# Substitutions at the interface of a nanobody with dTDP-4-dehydrorhamnose 3,5-epimerase

The starting design is a 114-residue nanobody modelled against strands and adjoining loops of its target, a bacterial dTDP-4-dehydrorhamnose 3,5-epimerase. All structures and changes in binding described here come from computation, not experiment.

Target sequence: MKITATKIAGAYIVKREPFADERGTFSRMFCRRELEAVGLCGEIAQMNLSTNRYKGTLRGLHTQFGDAAEDKLVMCIQGEIFDVCVDVRKDSPTYLQWVGETLSAENGIGLYVPKGCAHGYLTLTDNTQVLYLVTQYYTPDTEVGYRFDDPAFGIVWPMVPPYIMSEKDKNWG

Starting design: QVQLVETGGGLVQPGGSLRLSCTASGFDFSIKLMTWYRQAPGKQRELVAVITSSGGSTNYTDSVRGRFTISRDNTKNMVYLQMNSLKPEDTAVYYCNVNNSNSWGQGTQVTVSS

The two are predicted to dock like this:
């Protein structure tokens, strides 16, 4: 895997490196050793699959705080999404800044979202599948959300609203 | 180092057209979202248009929707803004950007005046 730092400390672009032949490709999607070599957590607690029927579906922004704080490795295994990490660590030099990446099955780009950052995404195609590797158990009592359109973040979403969202995600605030 | 060079601005009459260009270097252009921003005198810099890395999705601020078109050429590391039906309120310095970064070019001046 090729692991590249972003402007947000602890947030990394994780690119798959496929090995191709006439039958197709083989690529490593996760490697504990490679993540730990750059100081990232490789101790996965849960692997989750999110599926979305329609493009223009927005999930997030979410984080878990305290002892339940988690790192996430987010990968798109079908379709294309725009994936966002927002730095909500009050002592960070990049506080309230965001990075966004286009994740697709074809481009092999994933995003590592560190503890103390909020995460969300917008689907760019129908029938998307998003795979999460997370370092902590889901702990709903510690989940907080942030509005996708909070002007303090200034997130630039690559589709025209309105988006398909849960009521929970519409009402962070 | 990220480098962004905007060109194509100028003076134009209301209803006229301009095409802005941005040459980008110092990053993997083909995997990055690109944006156009503008800043009028005495105002905050505002988003104008956004395009995904593949060019498959675009978005615009309401005031330019239907008049402006963002596009990109990943073989040339270029992003464009076609501006039609220009209005005096479109007068600003226009900037391209990658992923809301702190790296800015000098911009290109667009002036819409009769």
């Amino acid at each position: 895997m090729k692991i590249t730092a972003t402007k947000i400390a602890g947030a990394y672009i994780v690119k798959r490196e496929p090995f191709a032949d006439e039958r197709g490709t083989f690529s490593r999607m996760f490697c504990r050793r490679e993540l730990e070599a750059v100081g990232l957590c490789g101790e996965i607690a849960q692997m989750n699959l999110s599926t979305n029927r329609y493009k223009g579906t927005l999930r997030g922004l979410h984080t878990q705080f305290g002892d339940a704080a988690e790192d996430k490795l987010v990968m798109c295994i079908q379709g294309e999404i725009f994936d966002v990490c927002v730095d909500v660590r009050k002592d960070s030099p990049t506080y309230l800044q965001w990075v966004g990446e286009t994740l697709s099955a074809e481009n092999g780009i994933g995003l590592y979202v560190p503890k103390g950052c909020a995460h969300g995404y917008l689907t760019l195609t129908d029938n998307t599948q998003v795979l999460y590797l997370v370092t902590q158990y889901y702990t709903p009592d510690t989940e907080v959300g942030y509005r996708f359109d909070d002007p303090a973040f200034g997130i630039v979403w690559p589709m025209v609203p309105p988006y398909i969202m849960s009521e929970k995600d519409k009402n962070w605030g | 180092q990220v480098q962004l060079v905007e060109t194509g601005g100028g003076l134009v009459q209301p209803g006229g057209s301009l095409r802005l260009s941005c040459t980008a270097s110092g990053f993997d252009f083909s995997i990055k979202l690109m944006t156009w921003y503008r800043q009028a005198p005495g105002k905050q810099r505002e988003l104008v248009a956004v395009i995904t890395s593949s060019g498959g999705s675009t978005n615009y601020t309401d005031s330019v929707r239907g008049r402006f078109t963002i596009s990109r050429d990943n073989t040339k590391n270029m992003v464009y803004l076609q501006m039609n039906s220009l209005k005096p309120e479109d007068t600003a310095v226009y900037y391209c950007n990658v992923n809301n970064s702190n790296s800015w070019g000098q911009g290109t001046q667009v002036t819409v005046s009769s």

Residues are numbered sequentially along each chain, not by an antibody scheme. The binder's CDR2 gathers Val50, Thr52, Ser57 and Asn59 around target Pro158, and Asn59 hydrogen-bonds to the backbone of that loop. Framework residues Leu47 and Arg65 rest on target Val156 and Val160, respectively. In CDR1, Lys32 forms a salt bridge with target Glu101, while Leu33 lies against target Phe82 and Pro158. In CDR3, Asn99 hydrogen-bonds to target Gly100 and Glu101, and Asn100 meets target Lys7 and Trp98.

## 1. Lys32His + Thr58Phe + Asn100Ser

This candidate comes out far ahead of the starting design in the prediction. Binder His32 trades the salt bridge for a hydrogen bond and packing with target Glu101. Ser100 gives up target Trp98 but lies against Val99, bonds to Glu101 and pairs with the backbone of Lys7. Binder Phe58 gains a backbone hydrogen bond with target Pro158, and the unchanged Asp28 a salt bridge with target Lys15. The richer polar network plausibly accounts for the gain, though no single substitution can be credited. All three are carried forward.

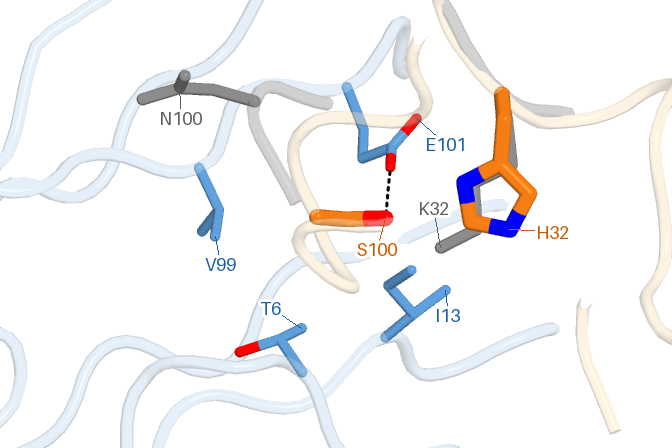
Asn100Ser and Lys32His near target Thr6, Val99 and Glu101, with the old binder laid onto the new pose (old side chains gray, new ones orange, target residues blue). Throughout, dashed lines are the polar contacts of just the one model drawn; a bond that most other predictions lack is treated as absent in the text.

## 2. Asp28Gln + Phe58Ile + Ser101Tyr

Predicted binding stays about level with the best design so far. Binder Gln28 loses the salt bridge to target Lys15, Ile58 loses the backbone bond to target Pro158, and Tyr101 only brushes the target's N-terminal segment. Either those bonds are dispensable or something compensates, perhaps the renewed contact of binder Leu33 with target Pro158. The substitutions are not kept.

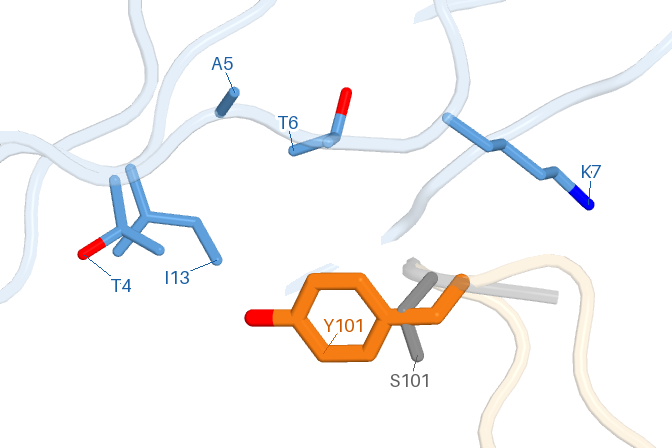
Ser101Tyr beside target Thr4, Ala5, Lys7 and Ile13.

## 3. His32Leu + Asn99Ile + Ser101Trp

Together these substitutions are expected to hurt binding greatly, and they are discarded. The model cannot place the binder reliably, so only the old contacts offer clues. Binder His32 and Asn99 hydrogen-bond to target Glu101 and the Trp98 backbone, respectively. Aliphatic side chains cannot do this, which may explain the loss, although the bulk of Trp101 could also contribute.

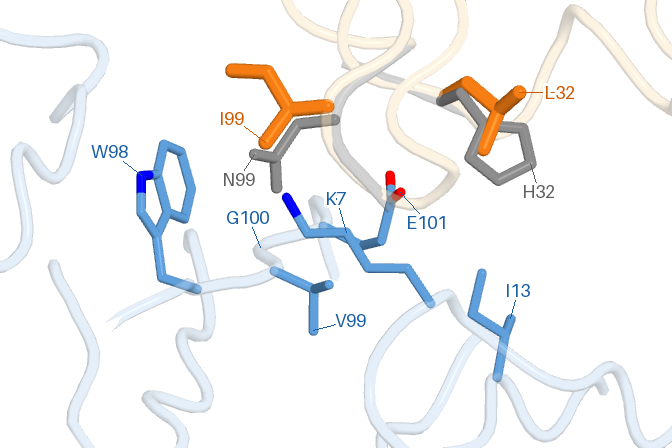
Asn99Ile and His32Leu with target Lys7, Trp98 and Glu101.

## 4. Asp28Gln + Ser53Gln + Asn59Tyr

By the model, this candidate is far less likely to bind, and it is set aside. No dependable pose emerges. Binder Asn59 hydrogen-bonds to the backbone of target Trp157 and Met159, an arrangement a tyrosine ring would struggle to reproduce. Gln28 is tolerated in candidate 2, so suspicion falls on Tyr59 or on Gln53, which enlarges a serine close to target Thr102.

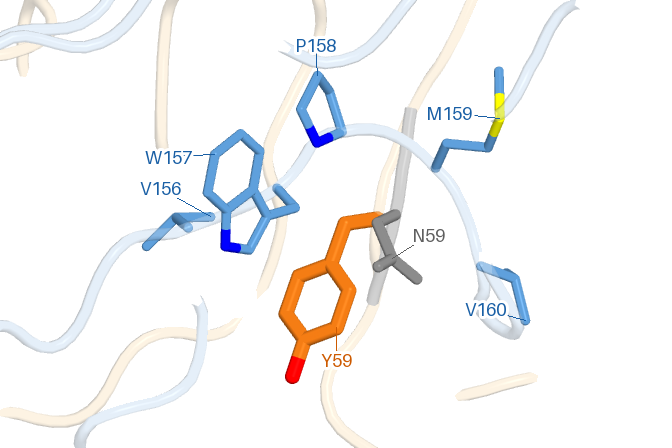
Asn59Tyr along target Val156 to Val160, with the variant laid onto the earlier design's pose.

## 5. Leu33Tyr + Thr52Ser + Ser57Asn

The prediction puts this combination far behind, and it is dropped. Its placement on the target is uncertain. In the best design so far, binder Leu33, Thr52 and Ser57 cover a nonpolar patch formed by target Phe82, Leu124 and Pro158. Tyr33 may crowd that patch and Ser52 lacks threonine's methyl group, but the effects cannot be separated.

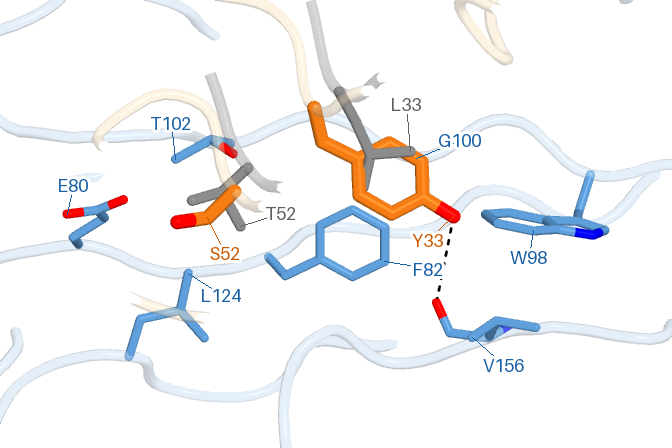
Leu33Tyr and Thr52Ser among target Phe82, Trp98, Leu124 and Val156.

## 6. Ser101Arg

Ser101Arg is expected to make little difference. Like the serine it replaces, binder Arg101 only grazes the target near Lys7, and it finds no salt-bridge partner. Contacts elsewhere shift in both directions, with binder Leu33 reaching target Trp98 and Asn59 leaving target Val160. Serine stays.

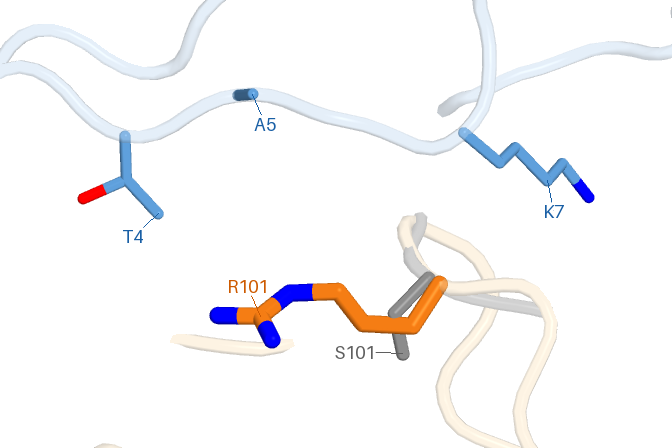
Ser101Arg next to target Thr4, Ala5 and Lys7.

## 7. Val50Asn + Ser100Thr + Asn102Asp

This candidate falls far behind in the prediction and is not retained. Binder Asn50 hydrogen-bonds to the backbone of target Val156 but gives up valine's packing against that residue. Thr100 touches target Glu101 without serine's hydrogen bond, while Asp102 rests on target Lys7 without forming a salt bridge. An amide in a nonpolar site and the missing bond to Glu101 are both plausible costs.

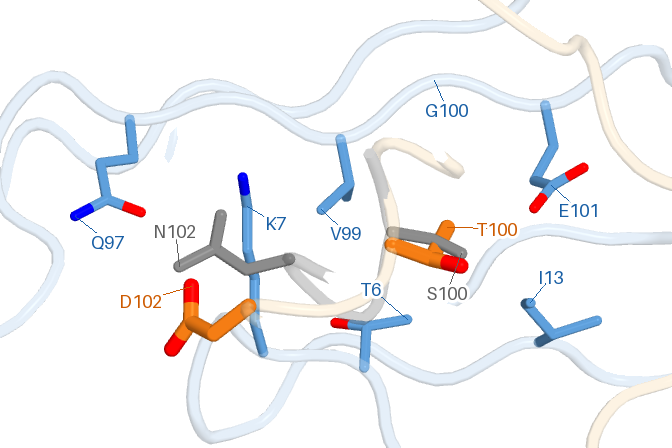
Ser100Thr and Asn102Asp with target Thr6, Lys7, Val99 and Glu101.

## 8. Ser57Ile + Phe58Thr + Ser100Gly

Binding becomes much less likely, by the model, so the best design so far stands. With no trustworthy pose, any explanation is tentative. Binder Gly100 lacks the hydroxyl that bonds to target Glu101 and may loosen CDR3. Thr58 restores a residue that initially makes little contact, and Ile57 brings a branched side chain beside target Leu124.

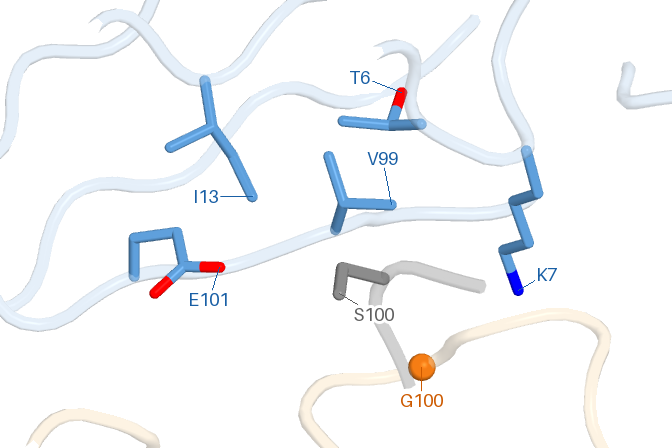
Ser100Gly near target Lys7, Val99 and Glu101.

## 9. Ser57Tyr

Ser57Tyr is expected to help. Binder Ser57 already touches target Leu124 and Pro158; tyrosine keeps both contacts, extends to Met159 and hydrogen-bonds to the Leu124 backbone. A ring tipped with a hydroxyl appears to suit this mix of nonpolar side chains and accessible backbone, outweighing losses such as the bond from binder Ser54 to target Glu80. Tyr57 is carried forward.

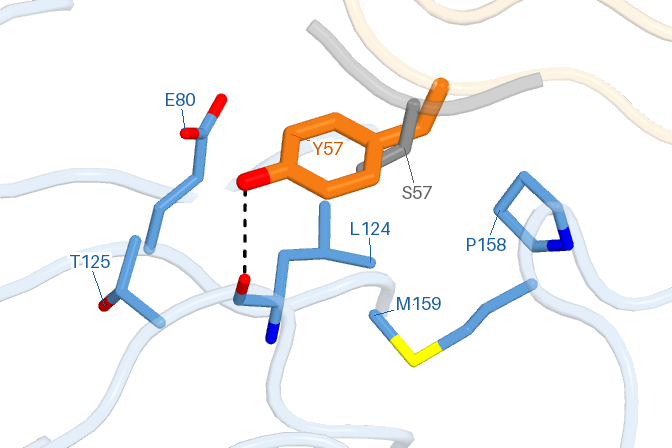
Ser57Tyr with target Glu80, Leu124, Pro158 and Met159.

## 10. Asp28Glu + Leu33Gly + Ser100Leu

Against the design now carrying Tyr57, this candidate comes out behind in the prediction. Binder Glu28 forms salt bridges with target Lys2 and Lys15, but Gly33 abandons leucine's packing against target Phe82, Trp98 and Gly100. Binder Leu100 keeps the backbone pairing with target Lys7 while losing Thr6 and the bond to Glu101. The added salt bridge apparently cannot repay these losses, and nothing is kept.

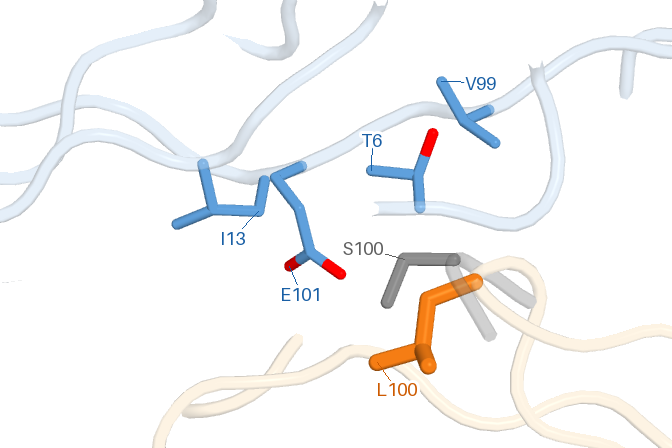
Ser100Leu beside target Thr6, Ile13, Val99 and Glu101.

## 11. Asn99Gln + Ser101Tyr + Asn102Gly

With these substitutions the nanobody is more likely to bind, by the model. Binder Gln99 preserves the hydrogen bonds to target Lys7 and Trp98, though not the one to Gly100. Tyr101 now settles against target Thr4 and Thr6, while Gly102 largely releases Lys7. Since the same tyrosine makes little contact in candidate 2, its new neighbours may help seat it, but this is not tested separately. All three substitutions join the best design so far.

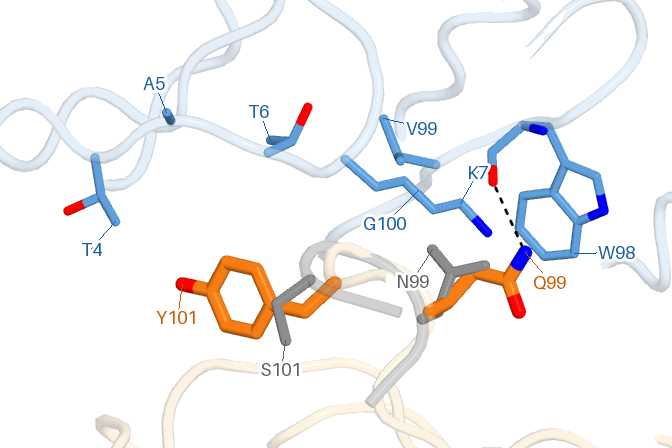
Asn99Gln and Ser101Tyr with target Thr4, Thr6, Lys7 and Trp98.

## 12. Ile31His + Gln99Glu + Ser100Asp

This set is expected to hurt substantially and is rejected. Binder His31 adds contact with target Lys15, and Glu99 gains a salt bridge to target Lys7 but loses the bond to the Trp98 backbone. Asp100 puts a negative charge beside target Glu101, making repulsion a likely contributor. Binder Val50 and Phe58 also lose their hold on target Pro158.

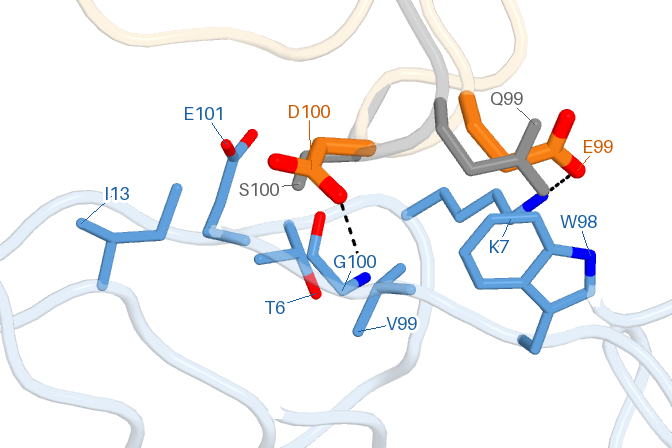
Ser100Asp and Gln99Glu near target Lys7, Trp98, Gly100 and Glu101.

## 13. Phe58Ile + Tyr101Lys + Gly102Arg

The candidate trails by a wide margin in the prediction and goes no further. The model settles on no clear pose. Binder Lys101 removes the ring that lies on target Thr4 and Thr6 and, together with Arg102, may be repelled by target Lys7. Ile58 and a lone positive charge at 101 are each tolerated earlier, which points toward Arg102 or the combination.

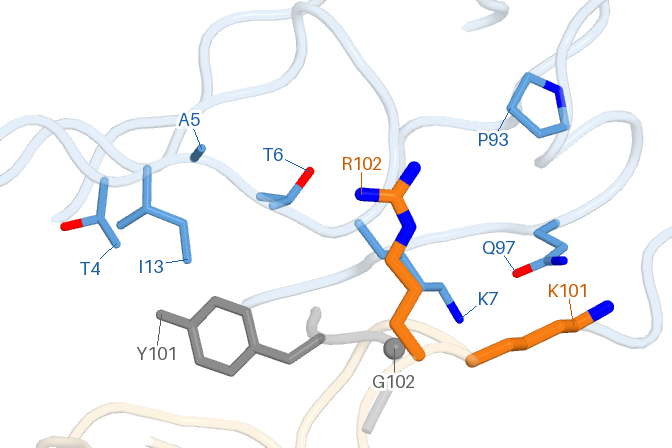
Tyr101Lys and Gly102Arg near target Thr4, Thr6 and Lys7, with the variant laid onto the earlier design's pose.

## 14. Tyr57Ile + Gln99Asn + Ser100Gly

By the model, this variant is much less likely to bind, and it is not adopted. Its pose is unresolved. Binder Ile57 cannot supply tyrosine's hydrogen bond to target Leu124, nor Gly100 serine's bond to target Glu101. Asn99 is present in earlier leading designs, so the other two substitutions seem the likelier causes.

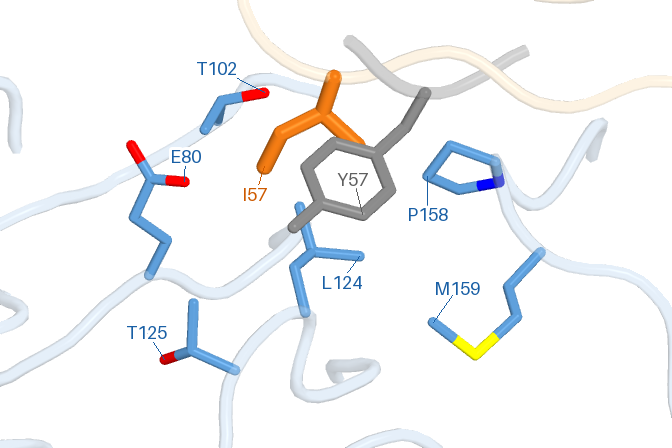
Tyr57Ile with target Leu124, Thr125, Pro158 and Met159.

## 15. Thr52Leu

Thr52Leu is expected to hurt binding severely. Binder Leu52 reaches target Phe82 and Leu124 as well as Pro158, yet Pro158 loses its packing with binder Tyr57 and its backbone bond with Phe58. The longer side chain seems to gain its contacts by displacing its neighbours. Threonine is retained.

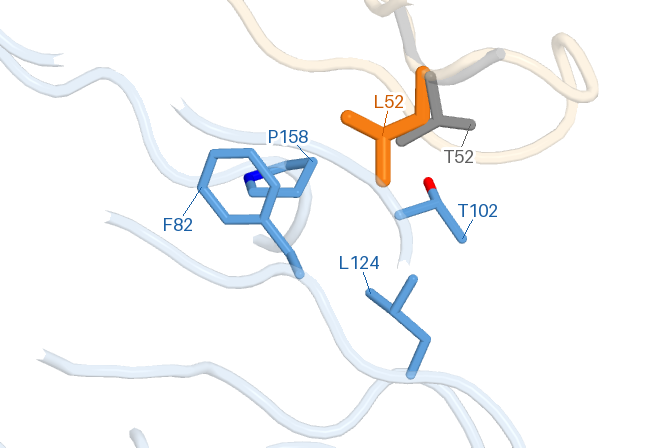
Thr52Leu among target Phe82, Thr102, Leu124 and Pro158.

## 16. Thr52Ile

Thr52Ile comes out about even in the prediction. Binder Ile52 keeps contact with target Pro158 and adds Phe82 without disturbing other interactions. Isoleucine branches at the β-carbon as threonine does, whereas leucine branches farther out, which suggests that shape matters more here than hydrophobicity. The design keeps Thr52.

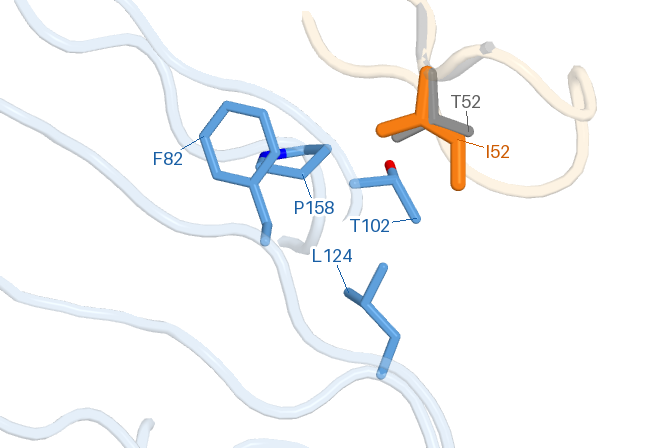
Thr52Ile among target Phe82, Thr102, Leu124 and Pro158.

## The resulting design and what the target favors

The best design overall is candidate 11, which carries Lys32His + Ser57Tyr + Thr58Phe + Asn99Gln + Asn100Ser + Ser101Tyr + Asn102Gly. It comes out far ahead of the start in the prediction, and its interface is modelled with confidence.

Final design: QVQLVETGGGLVQPGGSLRLSCTASGFDFSIHLMTWYRQAPGKQRELVAVITSSGGYFNYTDSVRGRFTISRDNTKNMVYLQMNSLKPEDTAVYYCNVQSYGSWGQGTQVTVSS

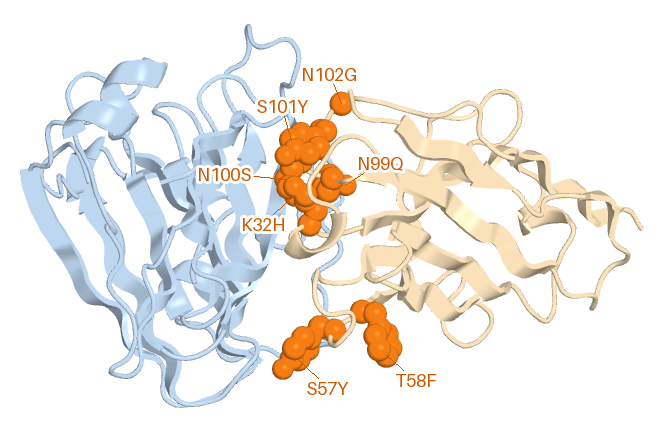
The whole final complex, with the target pale blue, the binder pale orange and side chains that differ from the start as orange spheres.

The predictions favor a binder that combines close nonpolar packing around target Pro158 with hydrogen bonds around target Lys7, Trp98 and Glu101. On the Pro158 side, tyrosine at binder position 57 is the only gain traced to a single substitution, and position 52 suits β-branched threonine or isoleucine but not leucine. Evidence from combined substitutions supports nonpolar Leu33 and Val50, with the compact amide of Asn59 bonding to the target backbone. Binder Phe58 bonds through its own backbone, and its ring is not clearly required.

On the polar side, the predictions favor His32 and a small, neutral Ser100 facing target Glu101, with an amide at binder position 99 beside target Trp98. Binder Tyr101 adds packing in the company of Gln99 and Gly102. Although these changes are only tested in groups, the predictions argue against an acidic residue beside target Glu101, paired positive charges near target Lys7, glycine at binder position 33 or 100, and aliphatic replacements for the hydrogen-bonding side chains at 32, 99 and 100.